# Reviewing a nanobody interface with SecA

The surface this nanobody covers is formed by two helices of the target and the loops beside them. Alanines, threonines and a leucine offer modest nonpolar patches, with charged side chains among them. The target is an actinomycete preprotein translocase SecA, possibly a single domain of it.

Target sequence: MRDPEKNHLRWVMDHPEEKLLDALARLHAAGTSSLGEGTRLVGSFRAHGLVVPVWDLPSGMGADDVAKPAAAFAERLATALATDAPLTPEERRARGGLTNRQVTLS

Starting nanobody: DVQLQASGGGSVQAGGSLRLSCVASQNLPPGTVLGWYRQVPGSQRERVALIYLDRPQYAGSVEGRFTISRDNAKNSIYLQMNNLKPEDSAVYYCRAVTYDIYWGQGTQVTVSS

Here is the predicted structure of the unmutated complex.
Amino acid sequence: MRDPEKNHLRWVMDHPEEKLLDALARLHAAGTSSLGEGTRLVGSFRAHGLVVPVWDLPSGMGADDVAKPAAAFAERLATALATDAPLTPEERRARGGLTNRQVTLS
Amino acid sequence: DVQLQASGGGSVQAGGSLRLSCVASQNLPPGTVLGWYRQVPGSQRERVALIYLDRPQYAGSVEGRFTISRDNAKNSIYLQMNNLKPEDSAVYYCRAVTYDIYWGQGTQVTVSS
């Protein structure tokens, strides 16, 4: 999940790719995709058939800083995964950004 | 540091209605997952209803009888409980999932036959 020697966090998630990308897009479009203050979801990549979202973390962020926000994120993600509405235009744009090369989002 | 204040519980006869309210101490992001849970002594808290981006989800046992709603201007969520049954008796808790998980204190609902 977290590599303490790097400014990035990668989280391997065992969900169907299309559902996961939709859910991540909903969270991102709603402004709730971060893992707490100073962190930012920057994109995702595929590894071994799984989608791996990636966050930028501030230098010096420790395990305690991420554990609670990660638990809360997992709850928001589960709720977004259960959402059966079509993606909005903003959510579709967010989804495109997650599946392409790294794009800095503000 | 978000505080949630739940209220609106009470005693009511079967078939009656109650409306629970939960007020947050500060504005919550639009993508906050908000919900109501309930607990009887000796059991785990169980999910009753959630609302996410204005889309509600309900436990099967309350669907059609309960309605969750959100009023962003008042930093509040509500649970309208209609056609109450004795098995709905429990302590009800509101919950917010932002970047952390926050719980309100409980409010007792008691439904008599």

All structures and binding changes here are a computer model's predictions, and none is an experimental observation. Numbering runs sequentially along each chain, without an antibody numbering scheme. Each step alters the baseline, the best design so far, and is compared with it.

## The helix beneath CDR1 and CDR3

At the start, the binder's Arg95 forms a salt bridge with target Glu75, and the backbone of binder Thr98 hydrogen-bonds to target Arg76. Binder Val33, Tyr52, Val97 and Ile101 rest along the same helix.

Step 1 is V33I, at a CDR1 valine lying against the target's Arg76 and Thr79. The change is predicted to be harmless but no real gain, so the baseline stays. Isoleucine keeps those contacts and also reaches target Glu75. There appears to be room for another methylene, but little reward for putting it beside a charged residue.

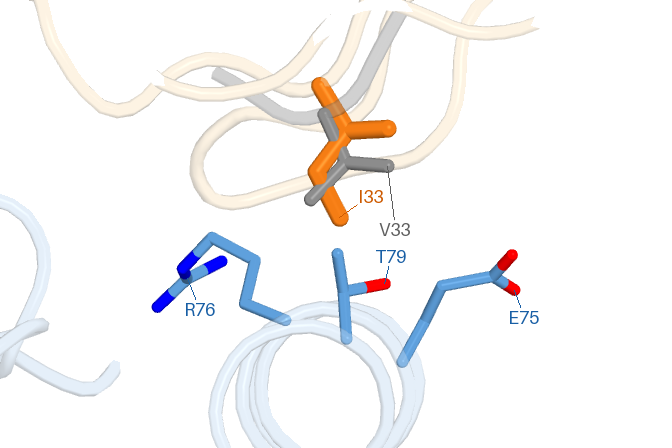
V33I beside target Glu75, Arg76 and Thr79, with the old side chain gray, the new one orange and the target's residues blue. In every panel, a dashed line is a polar contact in that particular model; a bond that most other predictions lack is treated as absent in the text.

Step 2, Y99R/D100G, alters CDR3. Tyr99 hydrogen-bonds to the backbone of target Gly31 and lies against target Thr32, Ser34 and Gly36, while Asp100 only grazes target Lys68 and Ala72. The predicted effect is negative. The model cannot place this variant reliably, and either change could be responsible.

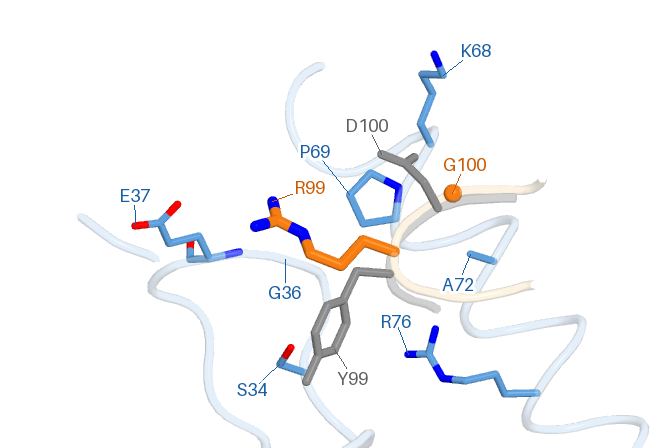
Y99R/D100G with target Ser34, Gly36, Lys68, Ala72 and Arg76.

Step 3 makes D100G alone, removing the aspartate that brushes target Lys68 and Ala72. This is predicted to be helpful and becomes the baseline. Gly100 just skims target Ala72, and binder Tyr52 loses contact with target Leu27, so added contact does not explain the gain. Glycine may let CDR3 bend more comfortably. The result also points to Arg99 as the liability in step 2.

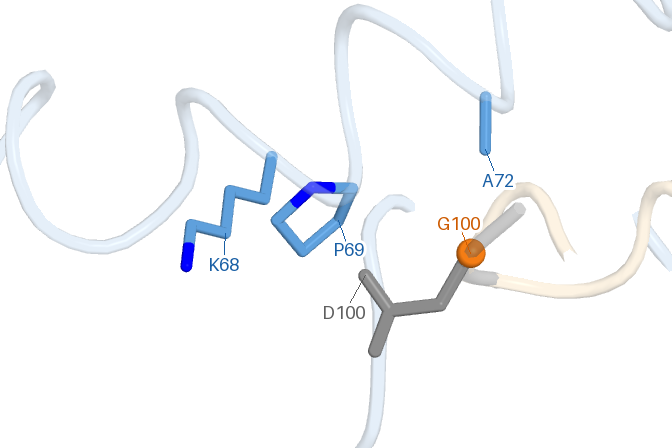
D100G near target Lys68, Pro69 and Ala72.

Step 4 is P29H/V97H. Pro29 sits against the target's Thr32, and Val97 against its Ala72, Glu75 and Arg76. By the model, the variant is far less likely to bind. No dependable pose emerges. Histidine may be too bulky and polar for the valine's place on the helix, or CDR1 may need proline's rigidity.

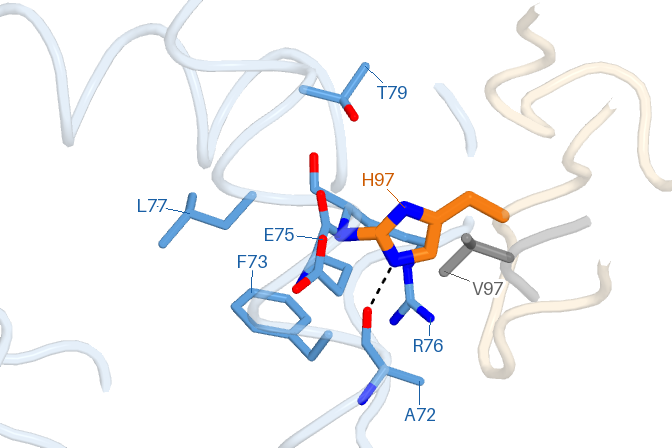
V97H with target Ala72, Glu75, Arg76 and Thr79.

## The target loop beside CDR1 and CDR3

Step 5 brings G31N/Y99N. Binder Gly31 lightly touches target Ala30, Thr32 and Arg76. Binder Tyr99 still bonds to the backbone of the target's own Gly31 and rests on its Ser34 and Gly36. The predicted effect is strongly negative, and the binding arrangement becomes uncertain. One asparagine adds bulk where there was no side chain, while the other shortens a long reach, and either could matter.

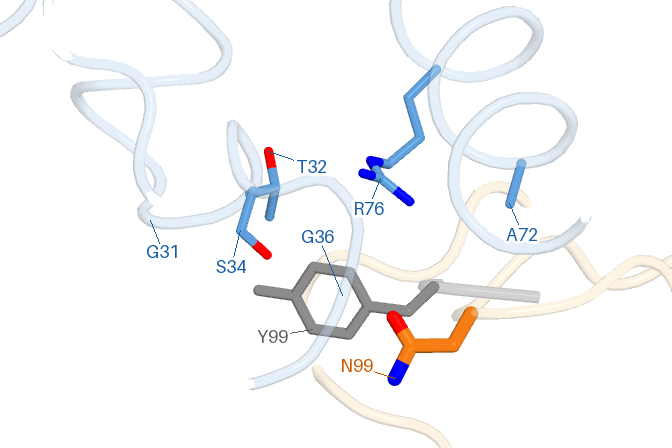
Y99N with target Gly31, Thr32, Ser34 and Gly36.

In step 6, G31K/L53Q replaces the same glycine and a CDR2 leucine that grazes target Ala30 and Glu91. The pair is predicted to be very harmful. With no trustworthy pose the cause is open, though a long, charged lysine could be hard to fit so close to the target.

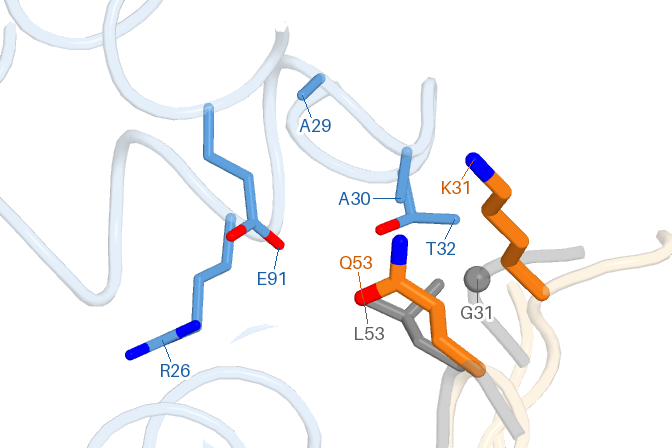
G31K/L53Q with target Arg26, Ala30, Thr32 and Glu91.

Step 7, Y99T, changes only the tyrosine that reaches the target's Gly31, Ser34 and Gly36. The model finds this design less likely to bind. Threonine retains contact with target Gly36 but loses Ser34 and the hydrogen bond. It has a hydroxyl too, but is probably too short to cover this loop.

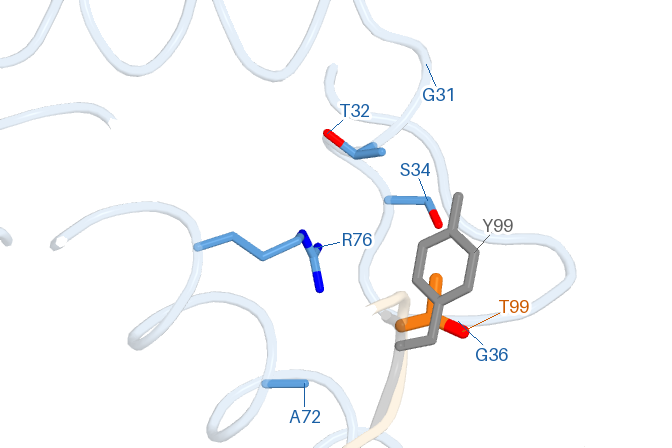
Y99T facing target Gly31, Thr32, Ser34 and Gly36.

Step 8 is G31N/Y99H, again at the binder glycine near target Ala30 and the tyrosine on the target loop. Its predicted effect is negative by a wide margin. No reliable pose results. Keeping a ring at position 99 does not rescue a design carrying Asn31, although histidine may have a cost of its own.

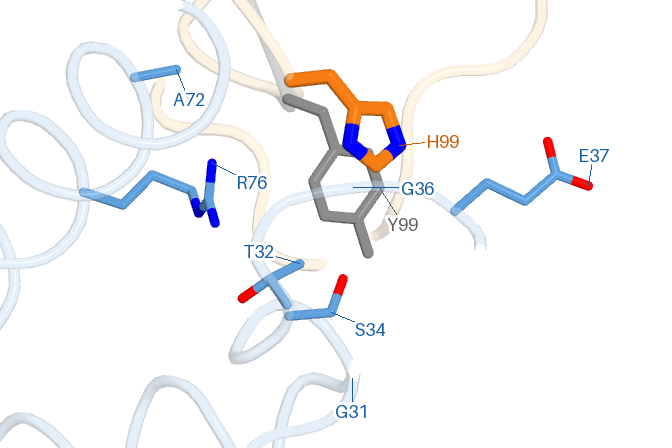
Y99H, laid onto the earlier design's pose, with target Gly31, Thr32, Ser34 and Gly36.

## CDR2 and the flanks of the helix

Step 9 makes L28I/Y52F. Leu28 has no consistent target contact, and Tyr52 lies on the target's Thr79 and Ala80. The predicted effect is positive, and both changes enter the baseline. Ile28 also stays clear of the target, while Phe52 keeps the tyrosine's contacts and regains target Leu27. Dropping the hydroxyl plausibly lets the ring settle into this largely nonpolar patch between the helices.

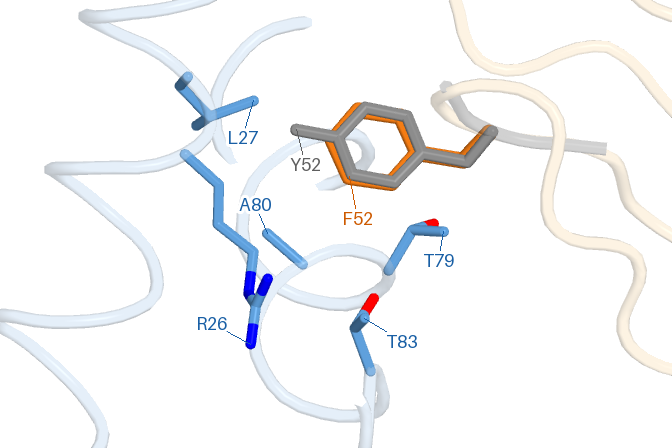
Y52F with target Leu27, Thr79 and Ala80.

Step 10, F52Y, returns the hydroxyl to the ring on target Leu27, Thr79 and Ala80, keeping binder Ile28. It is predicted to be very harmful. Tyrosine holds target Thr79 and Ala80 but loses Leu27. This isolates the preference for phenylalanine, and suggests that the hydroxyl is awkward to bury or displaces the ring. Nothing shows that Ile28 itself helps.

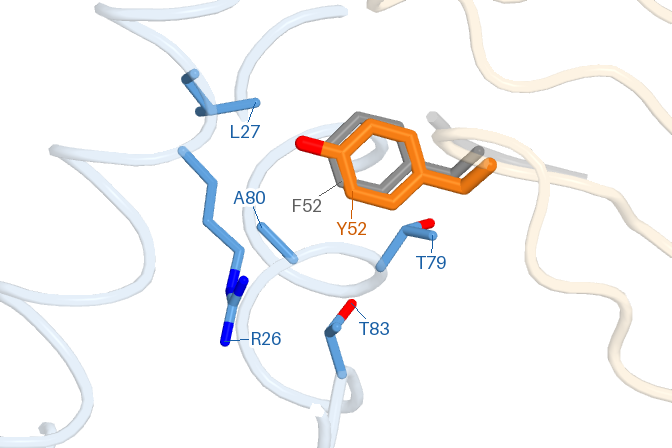
F52Y with target Leu27, Thr79 and Ala80.

Step 11 is G31N/L50H. The backbone of binder Gly31 now hydrogen-bonds to target Thr32, and binder Leu50 brushes target Thr79. The result is much less likely to bind, by the model, which settles on no clear pose. Asn31 has now fared badly with different partners, hinting that this turn needs glycine's small size or flexibility. His50 may also contribute.

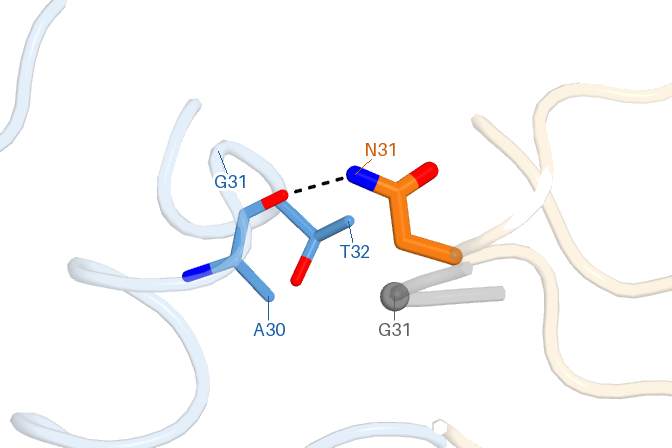
G31N beside target Ala30, Gly31 and Thr32.

Step 12, I101V, trims a CDR3 side chain resting on target Ala72. The predicted effect is about neutral, and Ile101 is kept. Valine leaves Ala72 and only grazes target Glu75, while binder Leu53 gains contact with target Arg26. Either the lost contact is minor or the new one offsets it.

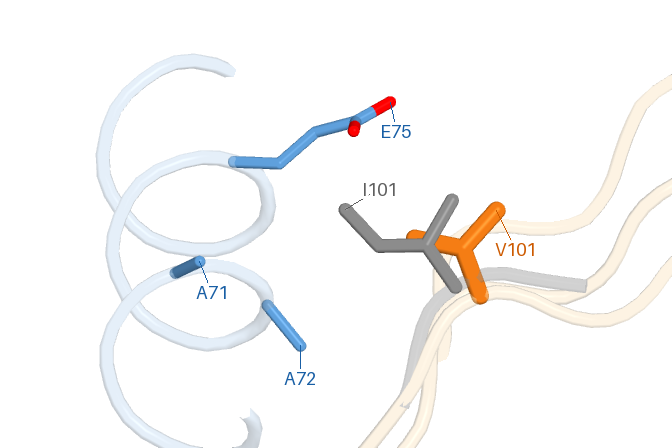
I101V near target Ala71, Ala72 and Glu75.

In step 13, L50F/F52I enlarges the leucine skimming target Thr79 and replaces the ring on target Leu27, Thr79 and Ala80. The pair is predicted to be severely harmful. Both new residues lie against Thr79, and binder Leu53 gains target Arg26, but position 52 loses Leu27 and Ala80. A branched side chain probably cannot span the patch as the ring does, though Phe50 could also be shifting the fit.

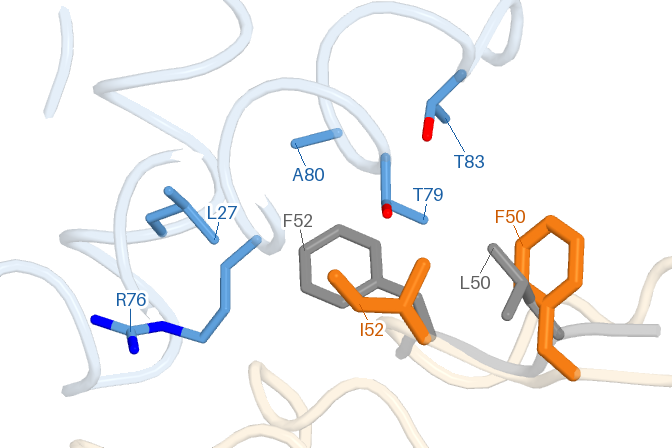
L50F/F52I with target Leu27, Thr79 and Ala80.

## The rim of the interface and its neighbors

Step 14 is T32S/Y99M. The binder's Thr32 lightly touches the target's Thr32. Binder Tyr99, in this baseline, hydrogen-bonds to target Ser34 and rests on target Gly36. By the model, the variant is more likely to bind, and both changes carry forward.

Ser32 grazes target Thr32 and Arg76. Met99 gives up the tyrosine's contacts to lie against target Thr32, and binder Val97 loses target Arg76. A long, flexible, nonpolar chain may suit the threonine's methyl group, but the credit cannot be divided between the changes. The hydrogen bond from position 99 appears dispensable.

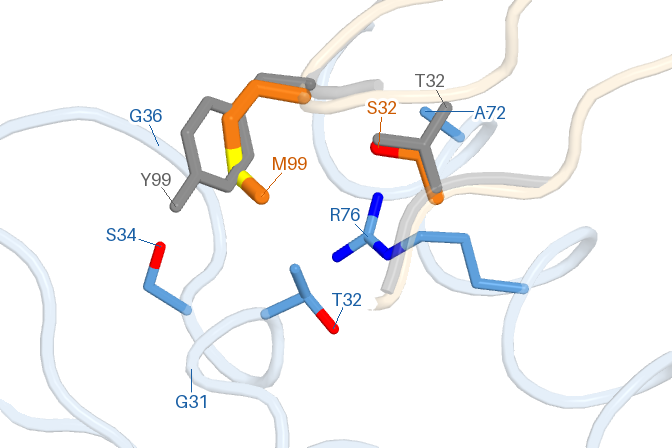
T32S/Y99M with target Thr32, Ser34, Gly36 and Arg76.

Step 15, R55S/M99T, shortens both the CDR2 arginine on target Ala85 and the methionine on target Thr32. The predicted effect is negative. Ser55 merely brushes target Thr83 and Ala85. Thr99 leaves target Thr32 for faint contacts with target Lys68, Pro69, Ala72 and Arg76. Binder Phe52 gains target Arg26 and binder Val97 regains target Arg76, evidently without making up the loss. As in step 7, threonine seems to lack reach, though Ser55 may share the cost.

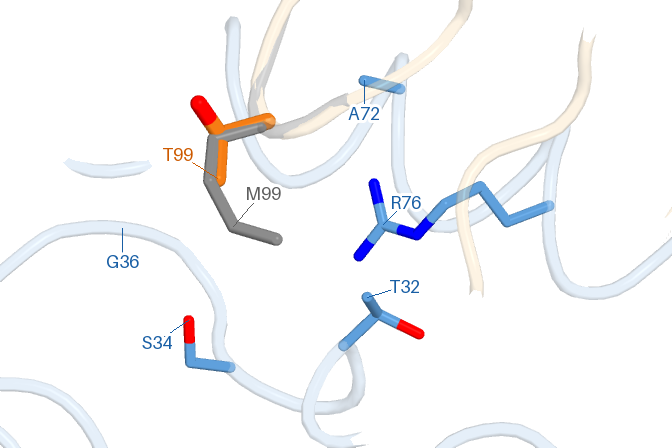
M99T with target Thr32, Ser34, Ala72 and Arg76.

Step 16 makes G31E/V97A, at the glycine bonded through its backbone to target Thr32 and the valine on target Ala72. The model makes this design far less likely to bind and gives it no firm placement. Glutamate could crowd the turn, while alanine could leave a gap against the helix.

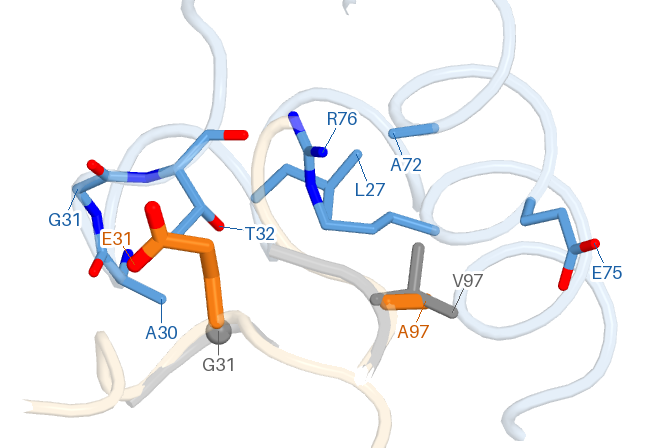
G31E/V97A, laid onto the earlier design's pose, with target Ala30, Thr32, Ala72 and Arg76.

Step 17 is P30F/R55K. Pro30 skims target Ala30, and Arg55 rests on target Ala85. The predicted effect is sharply negative, with no credible pose to inspect. Lysine preserves the charge, so swapping a loop-shaping proline for a large ring looks the likelier cause, but neither change is tested alone.

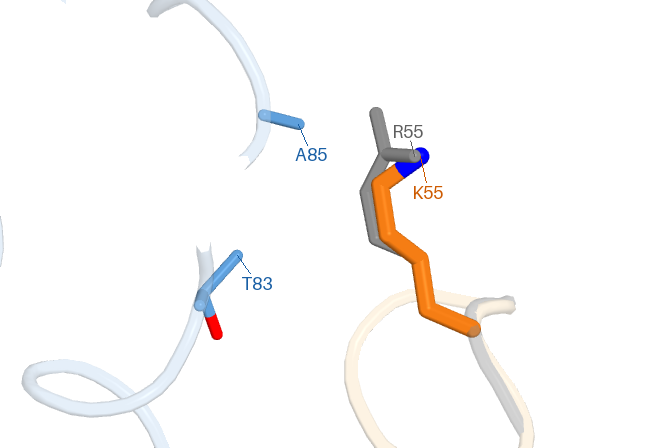
R55K, laid onto the earlier design's pose, near target Thr83 and Ala85.

Step 18 brings L53F/T98P. Leu53 lightly touches target Arg26, Ala30 and Glu91, and the backbone of Thr98 bonds to target Arg76. These changes are predicted to be very harmful, and the pose is unresolved. Proline may bend CDR3 away from that bond, or phenylalanine may crowd the rim.

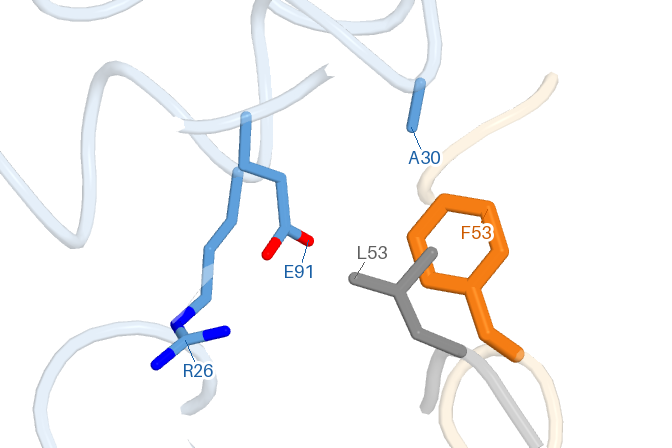
L53F, laid onto the earlier design's pose, with target Arg26, Ala30 and Glu91.

Step 19, F52N/L53A, replaces the ring on target Leu27, Thr79 and Ala80 and the neighboring leucine near target Arg26, Ala30 and Glu91. The design is much less likely to bind, by the model, and cannot be placed with confidence. Both changes strip nonpolar surface from CDR2. Given step 10, a small polar residue at position 52 is the likelier culprit.

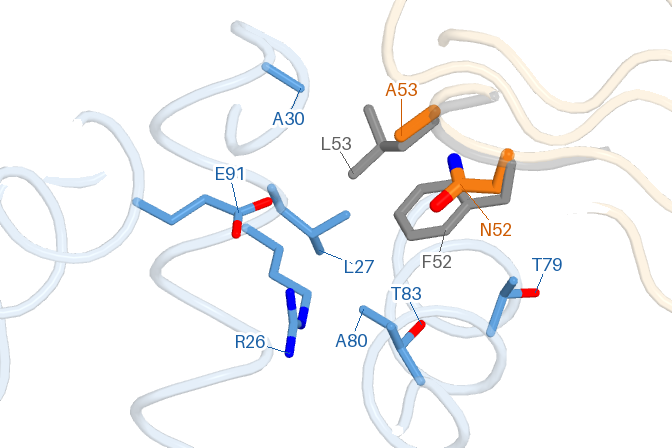
F52N/L53A with target Arg26, Leu27, Ala30, Thr79 and Ala80.

## The resulting design

The best design is the baseline from step 14, carrying L28I/T32S/Y52F/Y99M/D100G. It is predicted to be far more likely to bind than the starting nanobody, and the model is confident of its interface.

Final nanobody: DVQLQASGGGSVQAGGSLRLSCVASQNIPPGSVLGWYRQVPGSQRERVALIFLDRPQYAGSVEGRFTISRDNAKNSIYLQMNNLKPEDSAVYYCRAVTMGIYWGQGTQVTVSS

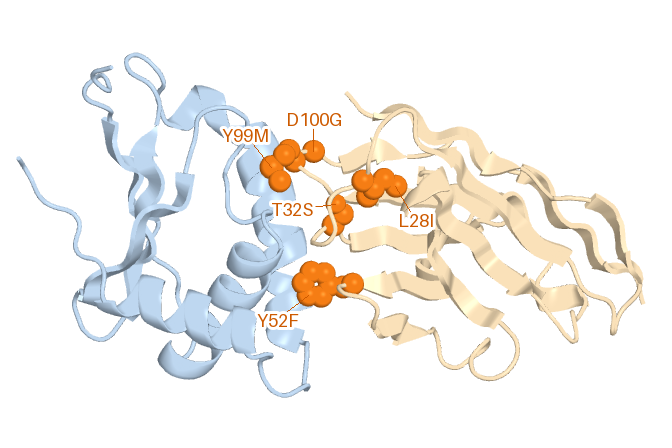
The whole final complex, with the target pale blue, the binder pale orange and the side chains that differ from the start as orange spheres.

## What this surface wants

The predictions most clearly favor phenylalanine at binder position 52, spanning target Leu27, Thr79 and Ala80. Along the adjoining helix they favor compact nonpolar residues: binder Val33 on target Arg76 and Thr79, binder Val97 on target Ala72, and binder Ile101 on target Ala72 and Glu75. Isoleucine at 33 and valine at 101 are tolerated.

The modelled polar anchors are binder Arg95 with target Glu75, the binder's Thr98 backbone with target Arg76, and its Gly31 backbone with target Thr32. Binder Arg55 covers target Ala85. None of these is changed alone, so their individual worth is unknown.

In CDR3, the predictions favor glycine over aspartate at 100, and a long, uncharged side chain at 99 that reaches the target loop, best seen as Met99 together with binder Ser32. They argue against tyrosine at 52 and threonine or arginine at 99. Paired changes also counsel against small residues at 52 and against replacing the binder's Pro29, Pro30, Gly31 or Val97. Extra contacts alone do not reliably improve the prediction, which seems to depend more on nonpolar fit and on the shape of the binder's loops.